# A nanobody at the helix edge of a fungal barrel protein

A methionine sits near the end of a helix in our target, a stress-response A/B barrel domain-containing protein from leotiomyceta. Lysines precede it, and a loop and strand follow.

Target sequence: MSTKPIRRVTLFKIPTEEGQEQLLAKYRTLPQEALKDGAPYLLDIQAGKAFPDQRAQDFTLAVSTVFKNKEDMLFYDTECTGHAGIKKVAMAVHEGVMIVYFESIFD

Starting nanobody: EVQLVESGGGLVQPGGSLTLSCAASGFTDIPDVMAWYRQAPGKKRELVAYIFLDGSTKYMKSVKGRFTISRDNAKNSVYLQMNSLRAEDTAVYYCAAGDWSRLKKYWGQGTLVTVSS

Folding the sequences together gives this model.
């Protein structure tokens, strides 16, 4: 049974600057809004616009989240109201999304 | 099978108005968000406006004050009222709907709006 954190990378294709700014505004408040039983539970959150590069394959926004375990990641996806707000804006503005999660070999 | 079918496009003079409609079918649940996009010749498709299930809305800056998005949840439909149309509004308009449980977006085939004197 693993005790390592779960690290997650989410990439969005959001071609418009306005759409990127709308989604980043939701991420900006996520540390205060992502609560489990009234307490913050995300170990880390980073988000930003991708620099232009053809290797980015039209992905324009990157997000990194860290969870204590898979249970907290499941809560993030199914019960967290802070993340629910992000999902709604993302569904309006994105034209592609990629999500991977893993245990780091350095943890 | 999920389908989005747009209608209401056409030729209109500058300053005129049009109403676009989009009927959605094949969804298990009413979509949380429905949106209008547009694609002008030689340009990338761009967001115009979107509306959440609770009726809250967001608009691209270039259309704010001129366009109004609305939805009829009972008919699973979204509308775009376009007023004070300008030549730069000429585009194919696409309806889109999101399924947040699957991180998936569905698209219609588009309806052409031409603003020309």

That methionine is Met91, with each chain numbered sequentially rather than by antibody convention. All structures and binding outcomes here come from computer prediction, not measurement.

Initially, binder Val33 and Trp100 rest against target Met91, and binder Phe52 against target Lys88 and Val89. The binder's Tyr37 and Lys105 hydrogen-bond to the nearby target backbone. Each mutant is compared with the working design, the best so far, and its swaps are kept only if it ranks higher.

## Around Met91 and Lys88 of the target

Q: What happens when we change the binder's glycine 98 to valine, in CDR3?

A: It ranks far lower. Gly98 only grazes target Met91, and with valine no reliable binding arrangement emerges. A branched side chain may not fit here.

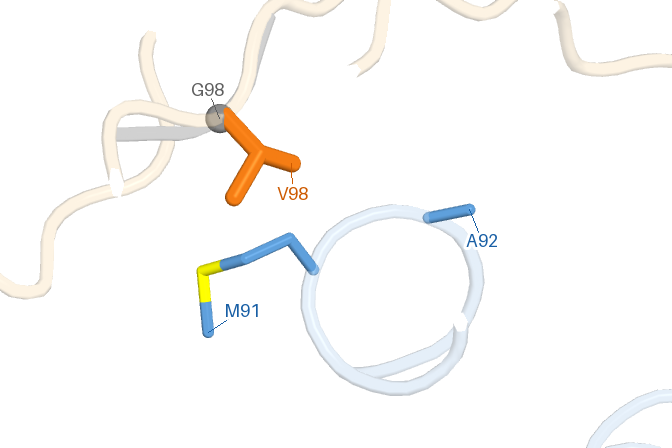
Glycine 98 to valine, overlaid on the earlier pose, with the old residue gray, the new orange, and target Met91 and Ala92 blue. Only one of the repeated predictions is pictured each time, with dashes for its possible hydrogen bonds; the text follows the consensus of the predictions, so the two can differ.

Q: What about valine 33 to tyrosine, in CDR1?

A: The predicted effect is strongly positive, and this becomes the working design. Tyrosine touches target Met91 and Ala92 as valine does, but the binder shifts. Its Asp54 gains a salt bridge and its Ser56 a hydrogen bond to target Lys88, while contacts with target Gln22 and Val89 are lost. The broad ring may seat the binder better on the helix.

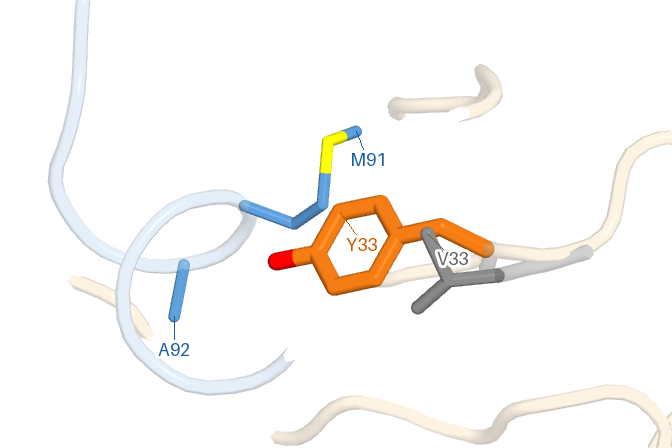
Valine 33 to tyrosine beside target Met91 and Ala92, with the old binder overlaid on the new pose.

Q: How does aspartate 54 to glutamine fare, in CDR2?

A: It comes out far behind in the prediction. Neutral glutamine cannot keep the salt bridge to target Lys88, which may explain why no convincing complex appears.

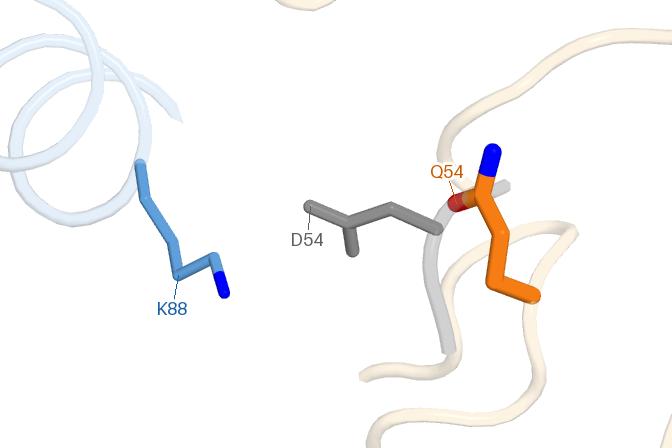
Aspartate 54 to glutamine beside target Lys88.

Q: And glycine 98 to tryptophan?

A: This is expected to hurt greatly. The ring reaches target Met91 and His94, but the binder moves, and its Tyr33, Tyr37 and Tyr50 lose their hold on target Ala92. Bulk here seems to displace the surrounding interface.

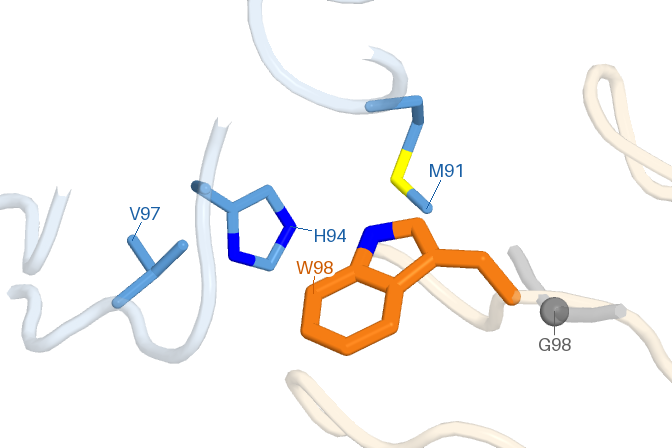
Glycine 98 to tryptophan with target Met91, His94 and Val97.

Q: What if glycine 98 to glutamine accompanies lysine 105 to asparagine, also in CDR3?

A: The mutant ranks far lower, with no dependable pose. Binder Lys105 hydrogen-bonds to the backbone of target Met91 and His94, which shorter asparagine may not reach. Crowding at position 98 could equally be responsible.

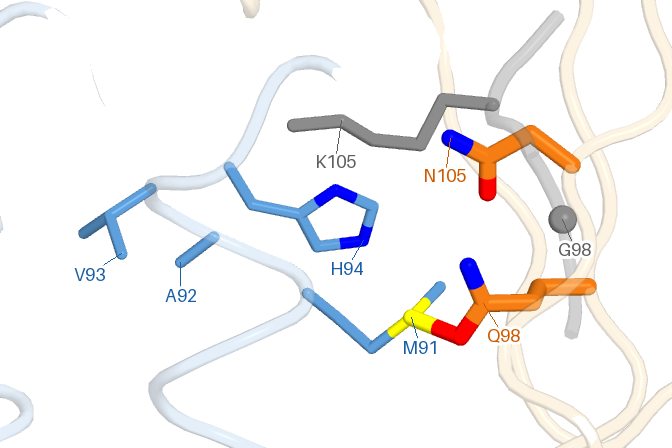
Lysine 105 to asparagine and glycine 98 to glutamine, with target Met91 through His94.

Q: What does tyrosine 33 to aspartate do?

A: Its predicted effect is strongly negative. A short, charged group replaces the ring lying on target Met91 and Ala92, probably a poor match for that nonpolar patch, and the binder's placement becomes uncertain.

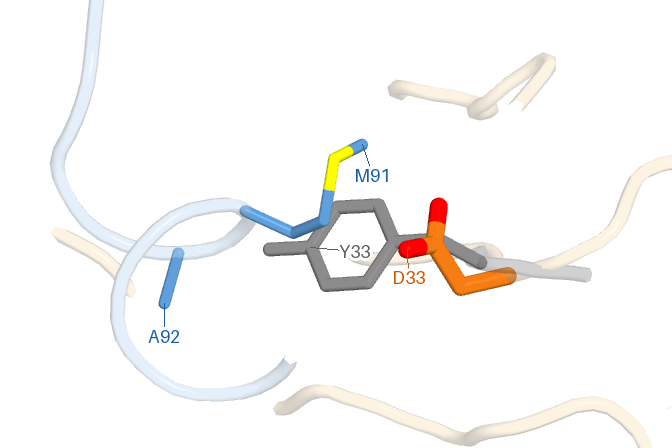
Tyrosine 33 to aspartate, overlaid on the earlier pose beside target Met91 and Ala92.

## The helix face and neighbouring strands

Q: How about tyrosine 50 to glutamate in CDR2, with leucine 103 to valine in CDR3?

A: Together they fall far behind in the prediction, leaving no trustworthy pose. Binder Tyr50 covers target Ala92, and binder Leu103 reaches target Val97 and Ile99. Either the added charge or the shortened reach could matter.

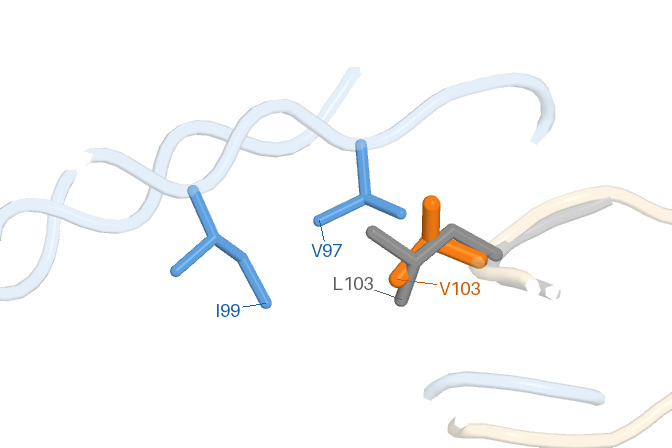
Leucine 103 to valine with target Val97 and Ile99.

Q: What follows from proline 31 to alanine plus tyrosine 33 to valine, both in CDR1?

A: The pair ranks far lower and has no clear docking position. Binder Pro31 makes no lasting target contact, so removing the ring from target Met91 and Ala92 is the likelier cause, though proline may shape the loop.

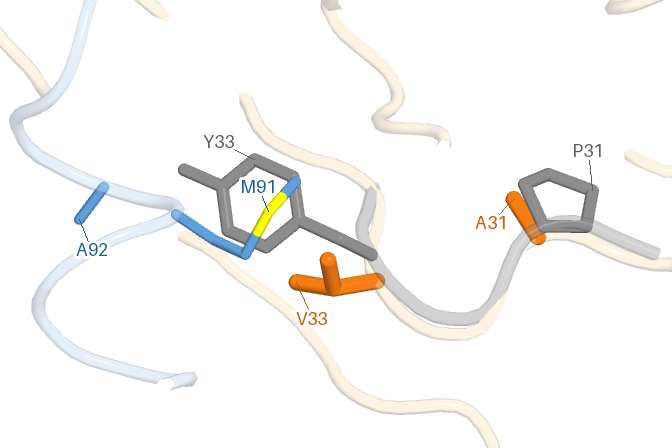
Tyrosine 33 to valine and proline 31 to alanine, overlaid on the earlier pose near target Met91 and Ala92.

Q: What of tyrosine 50 to methionine, with aspartate 99 to valine in CDR3?

A: They are expected to hurt considerably. Binder Met50 touches target Met91 and Ala92, while Val99 gives up aspartate's faint contact with Met91. Binder Tyr37 loses its hydrogen bond to Ala92, and Trp100 leaves target Phe12, losses that may outweigh the new packing.

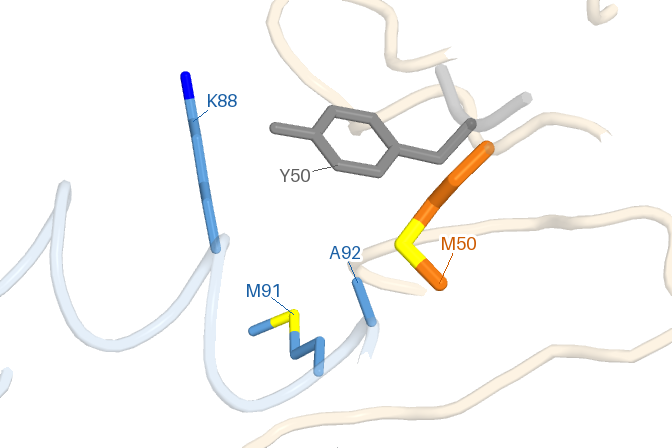
Tyrosine 50 to methionine with target Lys88, Met91 and Ala92.

Q: Where does phenylalanine 52 to glutamine in CDR2, with tryptophan 100 to methionine in CDR3, take us?

A: The mutant ranks lower. Binder Phe52 lies against target Lys88 and Met91, whereas glutamine merely brushes Lys88. Binder Trp100 spans target Phe12, Lys87, Ala90 and Val97, whereas methionine settles on Lys88 and Met91. The salt bridge to Lys88 also disappears, so several losses may contribute.

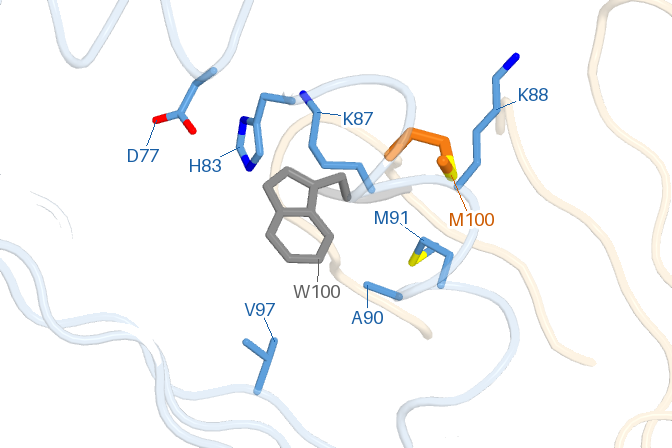
Tryptophan 100 to methionine amid target residues including Lys87, Lys88, Ala90, Met91 and Val97.

Q: What if we combine tyrosine 33 to methionine with aspartate 54 to glutamine?

A: The predicted effect is strongly negative, and no credible complex forms. Both the ring on target Met91 and the charge facing target Lys88 are gone. Since the glutamine swap is damaging alone, we learn little about methionine.

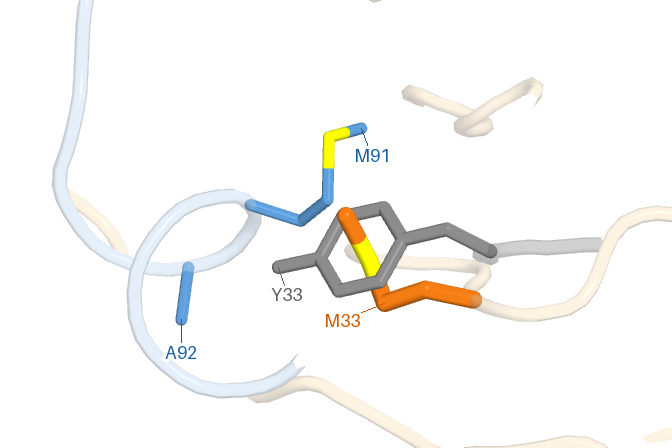
Tyrosine 33 to methionine beside target Met91 and Ala92.

## CDR2 and CDR3 along the helix lysines

Q: How does CDR2 respond to aspartate 54 to phenylalanine plus serine 56 to aspartate?

A: This mutant comes out behind in the prediction. Binder Asp56 takes over the salt bridge to target Lys88, but Phe54 finds no steady partner, and binder Trp100 loses target Phe12 and Ala90. Keeping a salt bridge is apparently not enough.

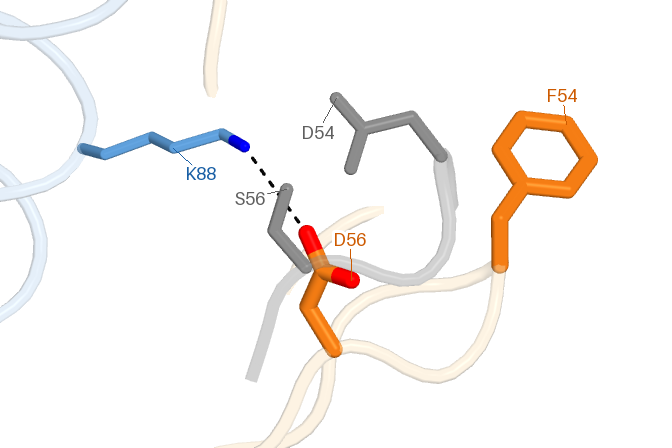
Serine 56 to aspartate and aspartate 54 to phenylalanine beside target Lys88.

Q: What about tryptophan 100 to tyrosine alone?

A: It ranks far lower. Tyrosine lies along target Lys87 and Lys88 but misses Phe12, Ala90 and Val97, and binder Leu103 lets go of target Ile99. The smaller, hydroxyl-tipped ring seems to surrender nonpolar contact with too little in return.

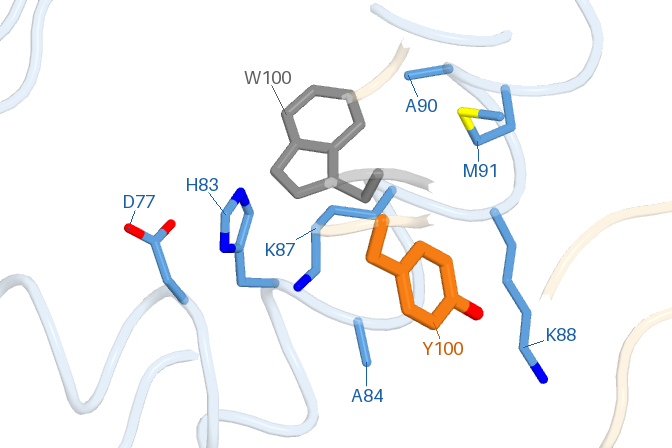
Tryptophan 100 to tyrosine amid target residues including Lys87, Lys88 and Ala90.

Q: And tyrosine 33 to tryptophan with tyrosine 50 to arginine?

A: The combination is expected to hurt badly. Both tyrosines touch target Ala92, and their replacements leave the pose unresolved. The larger ring may crowd the helix, or arginine may be repelled by its lysines.

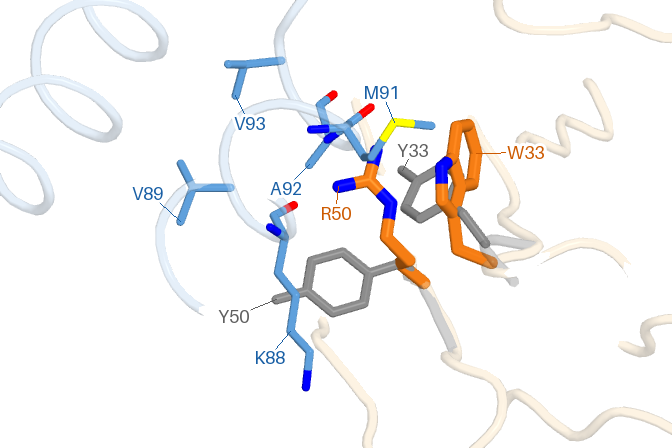
Tyrosine 50 to arginine and tyrosine 33 to tryptophan, overlaid on the earlier pose near target Lys88, Met91 and Ala92.

Q: What does aspartate 99 to serine do?

A: The predicted effect is negative. Either residue only skims target Met91, and binder Lys105 even gains a hydrogen bond to the backbone of target Ala92. The contacts do not explain this result.

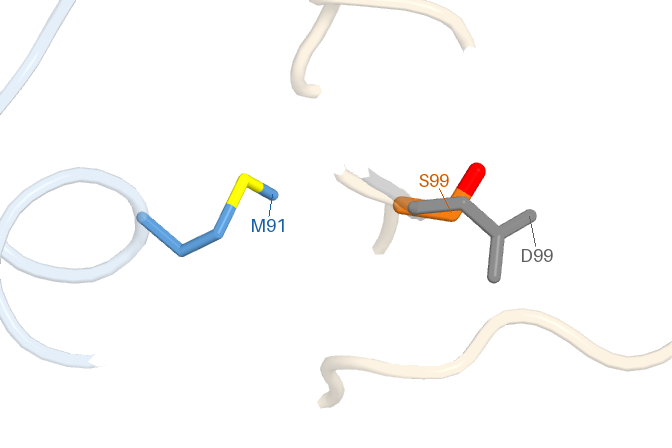
Aspartate 99 to serine beside target Met91.

Q: How do tyrosine 50 to valine and aspartate 54 to glutamate fare together?

A: They land far behind in the prediction. Binder Val50 has no steady contact, and in a shifted pose Glu54 meets target Glu79 and Ala84 instead of Lys88. Binder Tyr37 loses its bond to target Ala92. Preserving the charge does not preserve the geometry here.

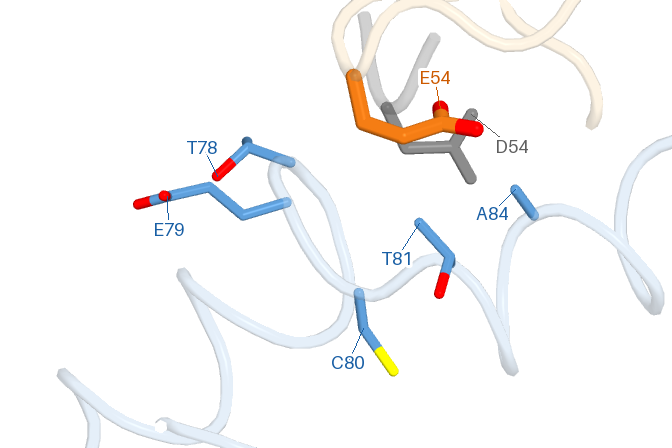
Aspartate 54 to glutamate near target Thr78, Glu79 and Ala84, with the old binder overlaid on the new pose.

Q: What happens with phenylalanine 52 to tyrosine and tryptophan 100 to isoleucine?

A: The mutant ranks higher and becomes the working design. Binder Tyr52 rests on target Lys88, and Ile100 on target Lys87 and Lys88, whose long carbon stems can suit nonpolar partners. The pose shifts, and binder Asp54 and Ser56 release Lys88. Meanwhile, framework Tyr37 and Lys44 gain hydrogen bonds to the backbone of target Met91 and Pro15, respectively. This reseating may explain the gain, but neither swap is isolated.

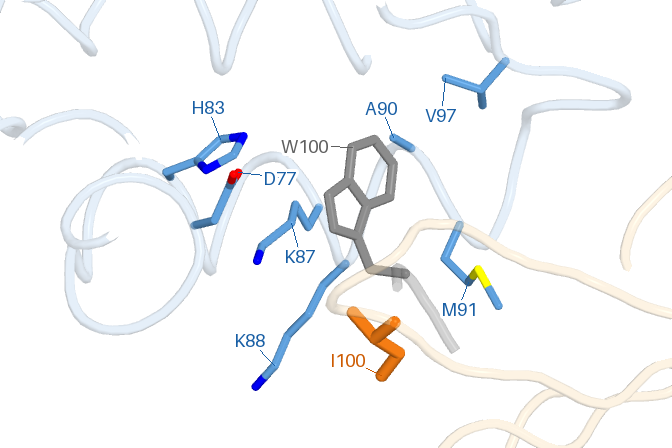
Tryptophan 100 to isoleucine amid target residues including Lys87, Lys88 and Met91.

Q: What about tyrosine 50 to aspartate, with serine 101 to glycine in CDR3?

A: The pair comes out ahead in the prediction and is kept. Binder Asp50 scarcely reaches target Ala92, Gly101 retains serine's backbone hydrogen bond to target Lys87, and binder Lys44 loses its bond to target Pro15. These contacts offer no clear explanation, though glycine might relax the loop.

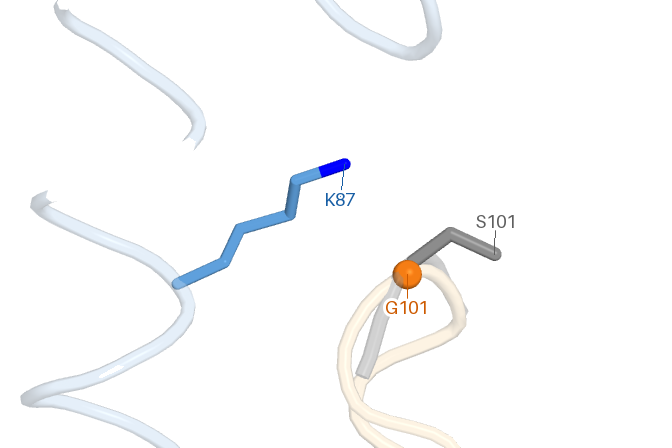
Serine 101 to glycine beside target Lys87.

## The whole interface

That mutant is the best overall, ranking far higher than the start, with a confidently predicted interface. It carries valine 33 to tyrosine, tyrosine 50 to aspartate, phenylalanine 52 to tyrosine, tryptophan 100 to isoleucine and serine 101 to glycine.

Final nanobody: EVQLVESGGGLVQPGGSLTLSCAASGFTDIPDYMAWYRQAPGKKRELVADIYLDGSTKYMKSVKGRFTISRDNAKNSVYLQMNSLRAEDTAVYYCAAGDIGRLKKYWGQGTLVTVSS

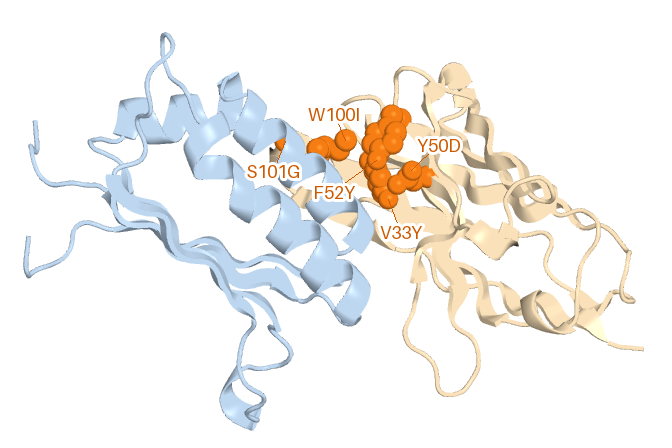
The final complex, with the target pale blue, the binder pale orange and side chains that differ from the start as orange spheres.

The predictions favor a binder that surrounds target Met91 and hydrogen-bonds to the adjacent backbone. Tyrosine at binder position 33 supplies packing and is the only swap that helps when tried alone. Binder Tyr37 and Lys105 supply far-reaching hydrogen-bond donors.

Along the target's Lys87 and Lys88, the favored pairing is aromatic Tyr52 with aliphatic Ile100. On the strands, the binder's nonpolar Leu103 covers target Phe12 and Val97, while framework Arg45 forms a salt bridge with target Glu95 and Trp107 leans against it. Binder Asp50 and Gly101 are supported only as a pair.

The predictions also favor keeping binder Gly98, Asp99 and Asp54, although the last no longer forms its salt bridge. They argue against bulk at position 98, aspartate at 33, tyrosine as a lone swap at 100, and changes that pull binder Tyr37 off the target's backbone.